# Mutating a nanobody against acylphosphatase

A tyrosine at the very end of the target sequence marks this site on an acylphosphatase from Bacillota, alongside several loops and a helix bearing an arginine and another tyrosine. The binder is a nanobody of 118 residues. All structures and changes in binding here are computed, not measured.

Target sequence: MKTYKLLARGRVQGVGFRYTCTSLAKKVNVFGSVKNLANGDVEIILQGEGNNREEFITQIKNNQVNSAAQVESLEVIDTYDAQEMNDFQIRY

Starting nanobody: EVQLVESGGGLVQPGGSLRLSCAASDYTSSIKGVGWYRQAPGKGREFVAAILRTGSTFYADSVKGRFTISRDNSKNTVYLQMNSLRAEDTAVYYCAAELGGNYNRPYWGQGTQVTVSS

Co-folded model of the target and the binder:
């Protein structure tokens, strides 16, 4: 399953951003995980059909889902094949 | 080390209410947020609600308007008031406490069963 690793930078930790990602993932029907990184960034692992994946990215990038967070950039930093995921989880 | 104890689960009819509690057994000032998660048979664990130290609250769309998360700082306890319960709310409910952005390993409770059945 084609898998995208995204890096979110900005004010993305301590503001409920990961919770927002889980809710959005269910709404737009994408799968993966979200994890805080030690440097203050957030890592997102994403699987989904192209239209659904684009909608997820667009809403996060445009700060449409959480007024307390401020995403300054959202970049695809890796693309690889992985085991198919069937949920979207917060990872640690 | 923080330990969390959930309580308040049980059997309830559709349309009923339950109040879950998540009490910290060893309070620390480093807790930055508390969340509720649930896991139904045959499904993955899903986010339900969270409250941050700032007082900000977050809800999954499936529970918004029916569940309310709140905190009593004097008792180191976070509550989840669950109203208008449905069969699909049947799950084990877990609370999790997070200590901060760069130290993001949560402390988990052992879970409390909620069963909504006629």
């Amino acid at each position: 399953m084609k898998t995208y690793k995204l890096l979110a930078r900005g004010r993305v930790q301590g503001v409920g951003f990961r919770y927002t990602c889980t809710s959005l993932a269910k709404k737009v029907n994408v799968f993966g995980s979200v994890k805080n990184l030690a440097n203050g960034d957030v890592e997102i692992i994403l699987q989904g059909e192209g239209n659904n994946r684009e909608e997820f990215i667009t809403q996060i990038k445009n700060n449409q889902v959480n007024s307390a967070a401020q995403v300054e950039s959202l970049e695809v930093i890796d693309t690889y094949d992985a085991q198919e995921m069937n949920d979207f989880q917060i990872r640690y | 080390e923080v330990q969390l104890v959930e309580s308040g689960g049980g059997l309830v009819q559709p349309g009923g209410s339950l109040r879950l509690s998540c009490a910290a057994s060893d309070y620390t000032s480093s807790i930055k947020g508390v969340g509720w998660y649930r896991q139904a048979p045959g499904k993955g664990r899903e986010f339900v609600a969270a409250i941050l130290r700032t007082g900000s609250t977050f809800y999954a769309d499936s529970v918004k308007g029916r569940f309310t998360i709140s905190r009593d700082n004097s008792k180191n306890t976070v509550y989840l008031q669950m109203n208008s319960l449905r069969a699909e709310d049947t799950a084990v409910y877990y609370c999790a406490a997070e200590l901060g952005g760069n130290y993001n390993r949560p402390y988990w409770g052992q879970g409390t069963q909620v069963t909504v059945s006629s």

Numbering runs sequentially along each chain, and CDR1 to CDR3 are the nanobody's binding loops. Mutated residues belong to the binder, and the residues they touch belong to the target. Each design is built on and compared with the template, the best design so far.

## Design 1: F58R + Y59M + E98S + G101R

In CDR2, F58 packs against the target's G16 and Y19, and Y59 grazes S23. In CDR3, E98 forms a salt bridge with R18 and a hydrogen bond to Y92, while G101 brushes Q13. Would these mutations make the binder better?

Result: Probably not; it looks worse, and no reliable pose emerges. Losing aromatic packing and a charge pair could each hurt, but their effects cannot be separated.

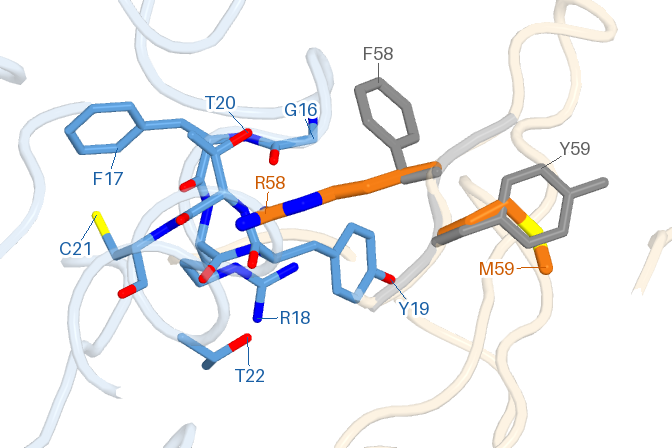
F58R and Y59M overlaid on the template's pose near target G16, R18 and Y19, with old side chains gray, new ones orange and target residues blue. The close-ups each come from a single predicted structure, whose polar contacts are dashed; a bond that most other predictions lack is treated as absent in the text.

## Design 2: K32E + N102G

K32 in CDR1 has no lasting target contact, and N102 in CDR3 skims Q13 and L37 through G40. Where does this design stand relative to the template?

Result: Level in predicted binding, so the template stays. Neither new residue holds a contact, suggesting that the old side chains contribute little.

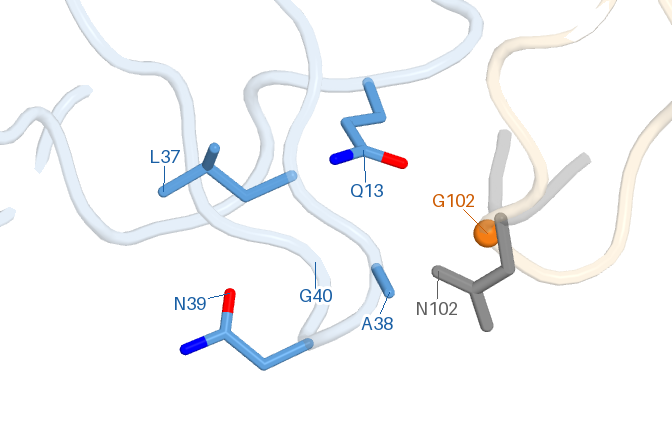
N102G near target Q13, L37, A38 and N39.

## Design 3: Y103R

Y103 in CDR3 makes no consistent contact with the target. What is the consequence of arginine here?

Result: Reduced predicted binding, with an uncertain pose. The contacts do not explain the loss.

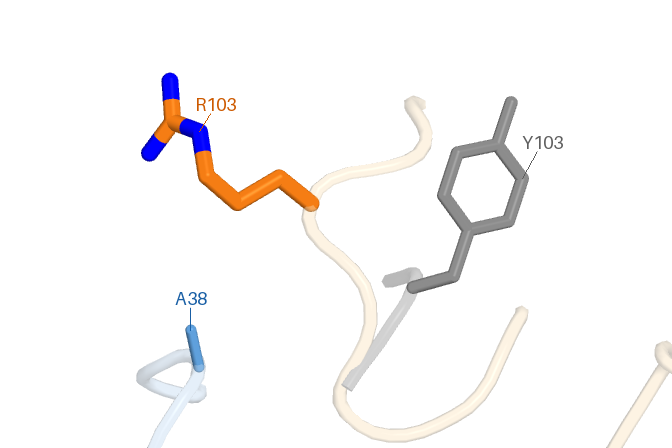
Y103R overlaid on the template's pose near target A38.

## Design 4: L52M

L52 in CDR2 rests against V15 in a target loop. Does binding survive the change to methionine intact?

Result: No, it is predicted to weaken, and the binder cannot be placed with confidence. Methionine is also hydrophobic, but its longer, flexible chain may fit the valine less well.

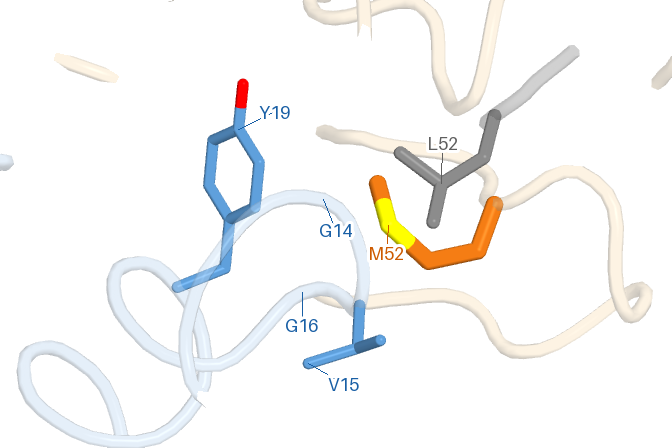
L52M beside target G14, V15 and G16.

## Design 5: L52A + Y59M

L52 packs against the target's V15, and Y59 only grazes S23. Is binding worse or better with alanine and methionine?

Result: Worse, by prediction, with no dependable pose. Alanine may be too short to reach V15, although Y59M could contribute.

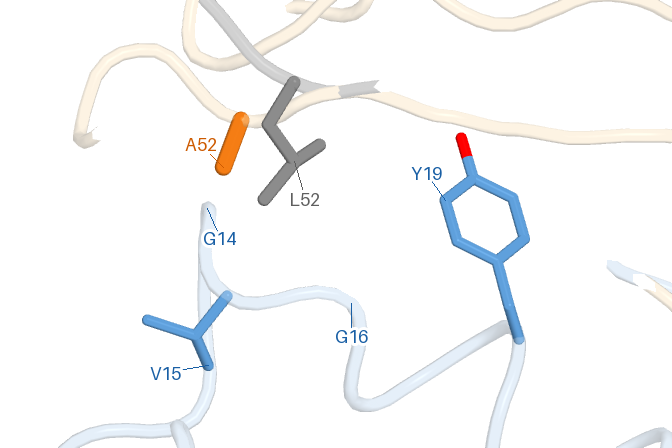
L52A beside target V15, G16 and Y19.

## Design 6: A50Y + L52F

In CDR2, A50 sits against the target's Y19 and L52 against V15. With aromatic rings at both positions, which is predicted to bind more strongly, design or template?

Result: The template has the stronger predicted binding, and the design's placement is unresolved. The rings may crowd a surface that the smaller side chains already fit.

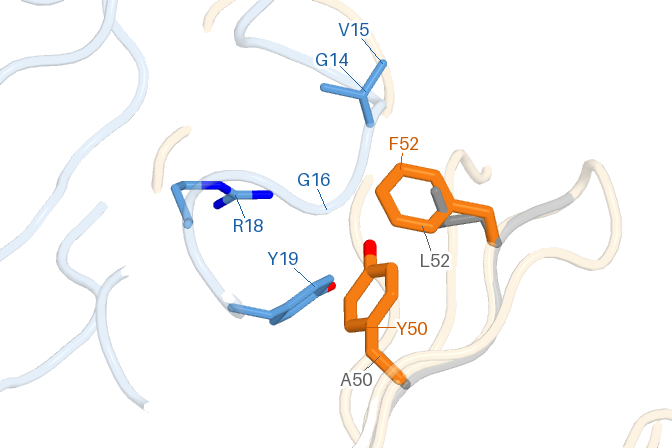
A50Y and L52F overlaid on the template's pose near target V15 and Y19.

## Design 7: Y59D

Y59 lightly touches S23 on the target's helix. Would aspartate make the binder better?

Result: Probably not; it looks unchanged, and the template stays. D59 grazes S23 too. Tolerance of such different chemistry suggests a peripheral position.

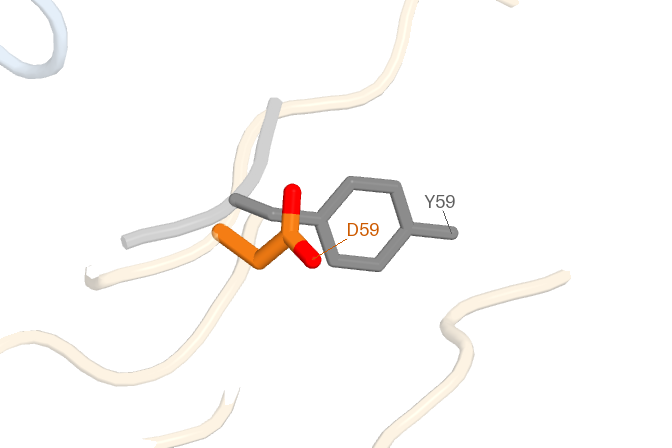
Y59D, with no target residue close enough to be drawn.

## Design 8: F58Y + E98D

F58 lies against the target's G16 and Y19, while E98 engages R18 and Y92. Where do these conservative mutations leave the design?

Result: Behind the template in predicted binding, without a trustworthy pose. Aspartate keeps the charge but is one carbon shorter and may not reach both partners. Neither mutation is tested alone.

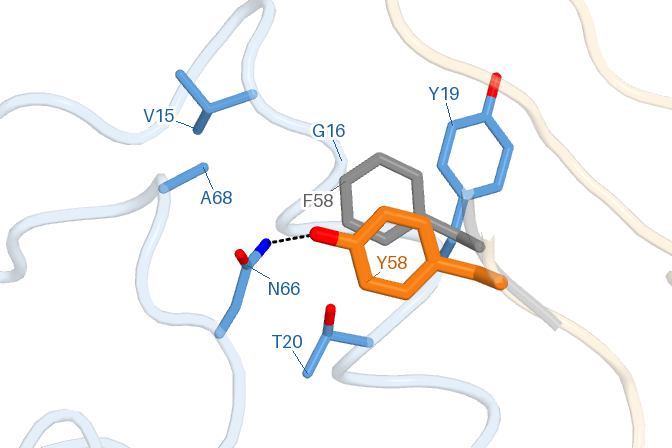
F58Y near target V15, G16, Y19 and T20.

## Design 9: P106L

P106 in CDR3 packs against the target's terminal Y92. What does leucine do to binding?

Result: Predicted binding is reduced, and the pose becomes doubtful. Proline both restrains the backbone and offers a compact surface to an aromatic ring; leucine may lose either advantage.

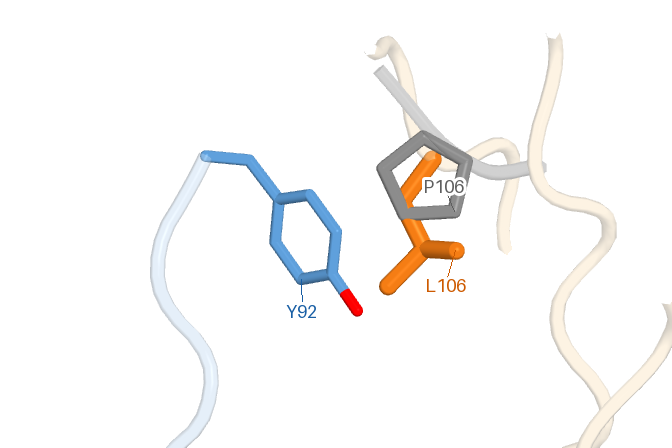
P106L beside target Y92.

## Design 10: N104S

N104 in CDR3 packs against N36 on a target strand. Does binding survive the change to serine intact?

Result: Yes, and it is predicted to improve greatly, making this the new template. S104 packs against both N36 and L37. Elsewhere, the binder's Y103 now meets the target's Q13, and the framework reaches the target's Q89 through E46 packing and an F47 backbone hydrogen bond. The smaller side chain may let the whole nanobody settle closer.

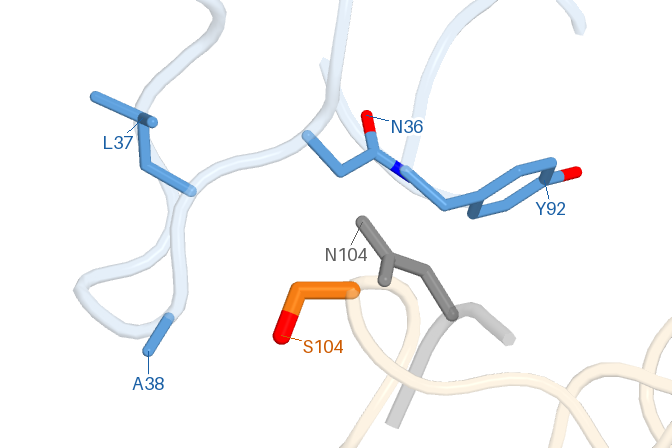
N104S near target N36, L37, A38 and Y92.

## Design 11: Y59F + E98A + Y103F + S104D

Y59 grazes the target's S23, E98 holds R18 and Y92, and S104 meets N36 and L37. Y103 packs against Q13 and G14, with a backbone hydrogen bond to N36. Is binding worse or better with these mutations?

Result: Far worse in the prediction, with no credible pose. Removing the salt bridge and putting a charge at the snug position 104 are both plausible causes.

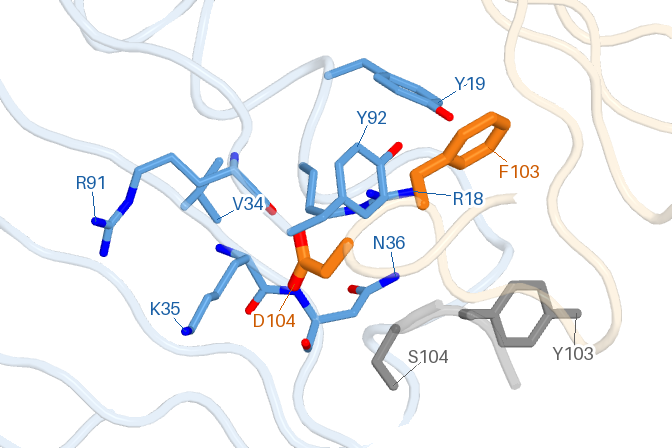
S104D and Y103F overlaid on the template's pose near target R18, N36 and Y92.

## Design 12: L52I + E98D + Y103F + P106I

L52 touches the target's V15, E98 pairs with R18 and Y92, Y103 meets Q13, G14 and N36, and P106 rests on Y92. Which is expected to bind more strongly, design or template?

Result: The template, by a wide predicted margin; the design has no settled pose. Each mutation keeps its broad chemical class, which suggests that exact shape and reach matter.

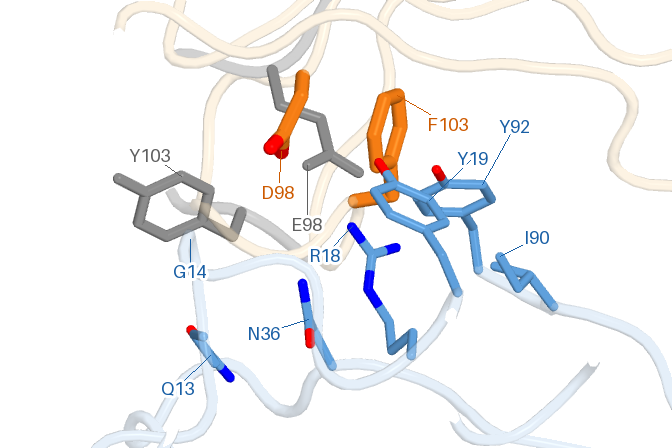
Y103F and E98D overlaid on the template's pose near target Q13, R18 and Y92.

## Design 13: K32R + G101R + N102D + S104N

K32, G101 and N102 have no stable contacts, while S104 packs against the target's N36 and L37. Would these mutations make the binder better?

Result: Probably not; it looks much worse. R32, D102 and R101 stay clear of the target. N104 keeps N36 but loses L37, and the framework contacts with Q89 disappear. This mirrors Design 10, making the restored asparagine the likeliest cause.

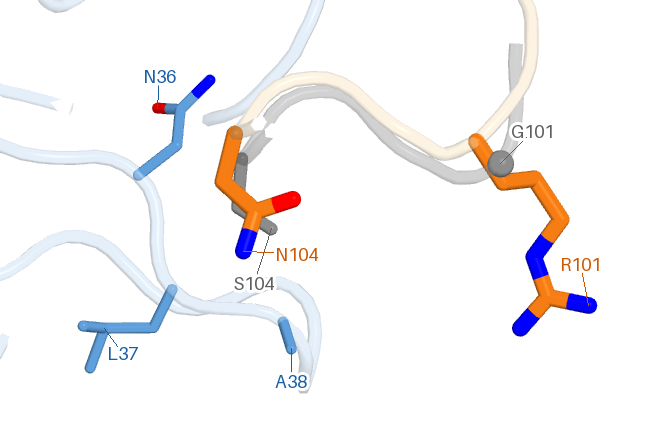
S104N and G101R near target N36, L37 and A38.

## Design 14: G33T + R53W + F58Y + N102D

G33 in CDR1, R53 in CDR2 and N102 make no regular contact, and F58 packs against the target's G16 and Y19. Where does this design stand?

Result: Ahead in predicted binding, so it becomes the template. T33 packs against Y19, W53 brushes G14, Y58 keeps the ring's contacts, and D102 stays free. Added packing may help, but no single mutation can be credited. F58Y is compatible with a gain here, casting more suspicion on E98D in Design 8.

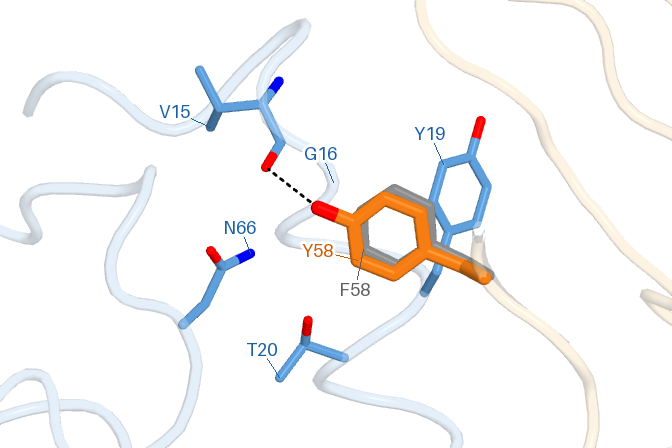
F58Y near target V15, G16, Y19 and T20.

## Design 15: G101R + Y103R

G101 has no persistent contact, while Y103 packs against the target's Q13 and G14 and hydrogen-bonds through its backbone to N36. What is the consequence of two arginines?

Result: Enhanced predicted binding, and both pass into the new template. R103 keeps the tyrosine's contacts, and R101 makes none that last. The binder's Y58 gains the target's T20, while T33 loses Y19. These shifts do not clearly explain the gain. Y103R alone hurts in Design 3, so its effect may depend on other binder residues, such as S104 or R101.

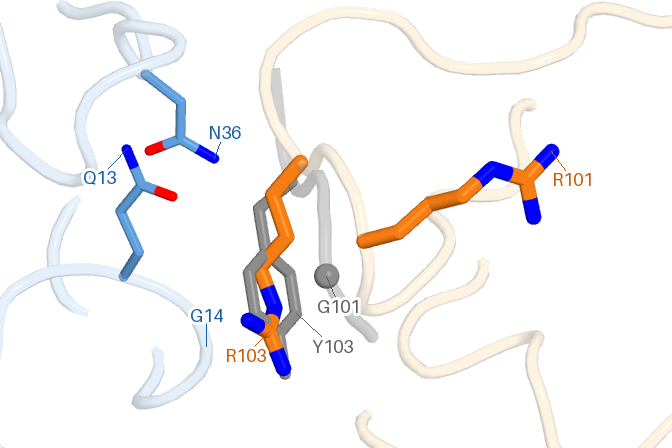
Y103R and G101R near target Q13, G14 and N36.

## Design 16: S104T

S104 fits against the target's N36 and L37. Does binding survive an added methyl group intact?

Result: No, it weakens in the prediction, although T104 keeps both contacts and the binder's T33 regains Y19. The contacts alone do not account for this. As asparagine also trails serine, space here is probably tight.

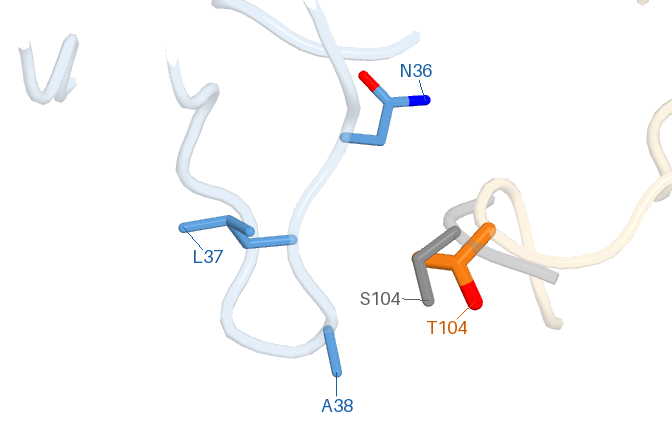
S104T beside target N36, L37 and A38.

## Design 17: Y58I + R101N + R103P + S104T

In this template, Y58 hydrogen-bonds to the backbone of the target's V15 and packs against G16, Y19 and T20. R101 is free, R103 meets Q13, G14 and N36, and S104 touches N36 and L37. Is binding worse or better after these mutations?

Result: Predicted to be far worse, with no convincing pose. S104T is already unfavorable alone. Isoleucine also lacks tyrosine's ring and hydroxyl, and proline may disrupt the backbone bond to N36.

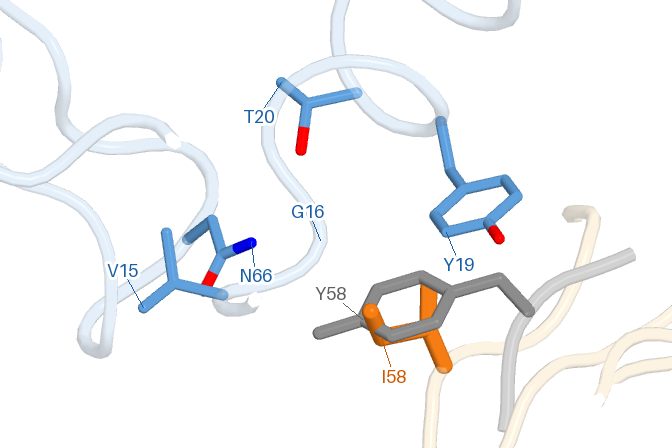
Y58I near target V15, G16, Y19 and T20.

## Design 18: Y58R + R103S

Y58 engages the target's V15, G16, Y19 and T20, while R103 contacts Q13, G14 and N36. Which is predicted to bind more strongly, design or template?

Result: The template appears far stronger in the prediction, and the design's orientation is unclear. Flexible, charged arginine may replace the ring poorly, and serine may be too short to cover Q13 and G14.

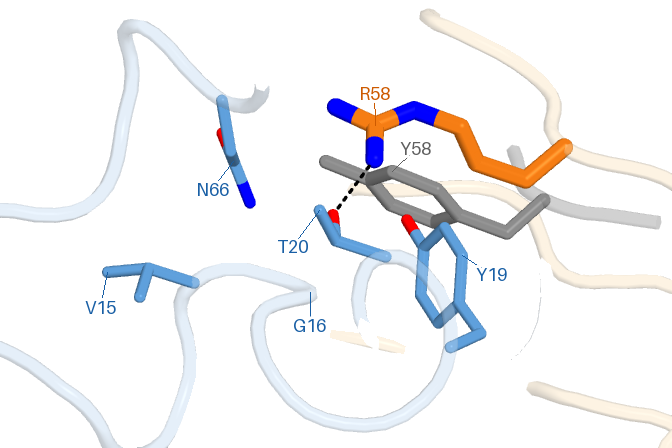
Y58R near target V15, G16, Y19 and T20.

## Design 19: E98T + P106S

E98 forms its salt bridge with the target's R18 and both hydrogen-bonds to and packs against Y92, which P106 also touches. Would these mutations make the binder better?

Result: Probably not; it looks much worse and yields no reliable pose. Threonine cannot supply the charge, and serine lacks proline's ring, so the grip on Y92 likely suffers from both sides.

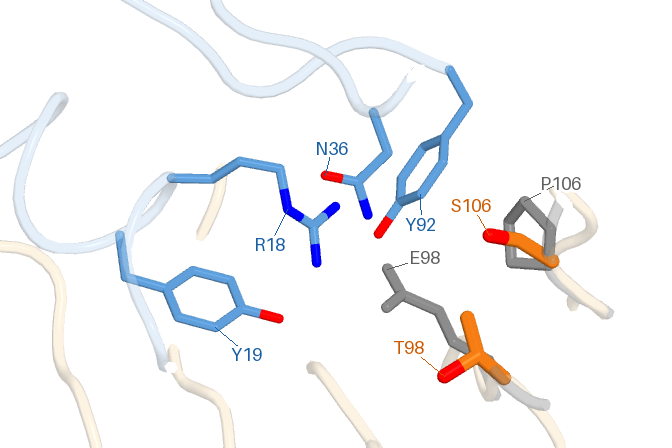
E98T and P106S overlaid on the template's pose near target R18 and Y92.

## The resulting nanobody

Design 15 is the best overall, with a confidently modelled interface and far better predicted binding than the start. It carries G33T + R53W + F58Y + G101R + N102D + Y103R + N104S.

Final sequence: EVQLVESGGGLVQPGGSLRLSCAASDYTSSIKTVGWYRQAPGKGREFVAAILWTGSTYYADSVKGRFTISRDNSKNTVYLQMNSLRAEDTAVYYCAAELGRDRSRPYWGQGTQVTVSS

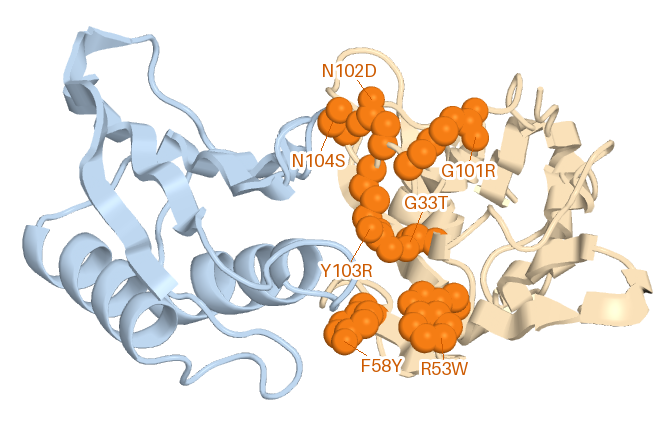
The whole final complex, with the target pale blue, the binder pale orange and side chains that differ from the start as orange spheres.

## What this target wants from a binder

Around the target's R18 and Y92, the predictions favor glutamate at binder position 98 and proline at 106, with framework Y37 and W108 also packing against Y92. Every design that replaces E98 fares worse, though always alongside other mutations.

Along the target's V15, G16, Y19 and T20, they favor leucine at 52, a small residue at 50 and an aromatic ring at 58, where tyrosine can also form a hydrogen bond. The binder's F47 adds packing against Y19.

Against the target's N36 and L37, serine at 104 gives the clearest single predicted gain, accompanied by framework contacts with Q89. Position 103 covers Q13 and G14 with tyrosine or, in the later template, arginine. Binder positions 32, 59 and 102 appear more forgiving.

The predictions argue against enlarging residue 104, shortening or neutralizing E98, losing the ring at 58, and replacing L52 or P106, even with other hydrophobic residues.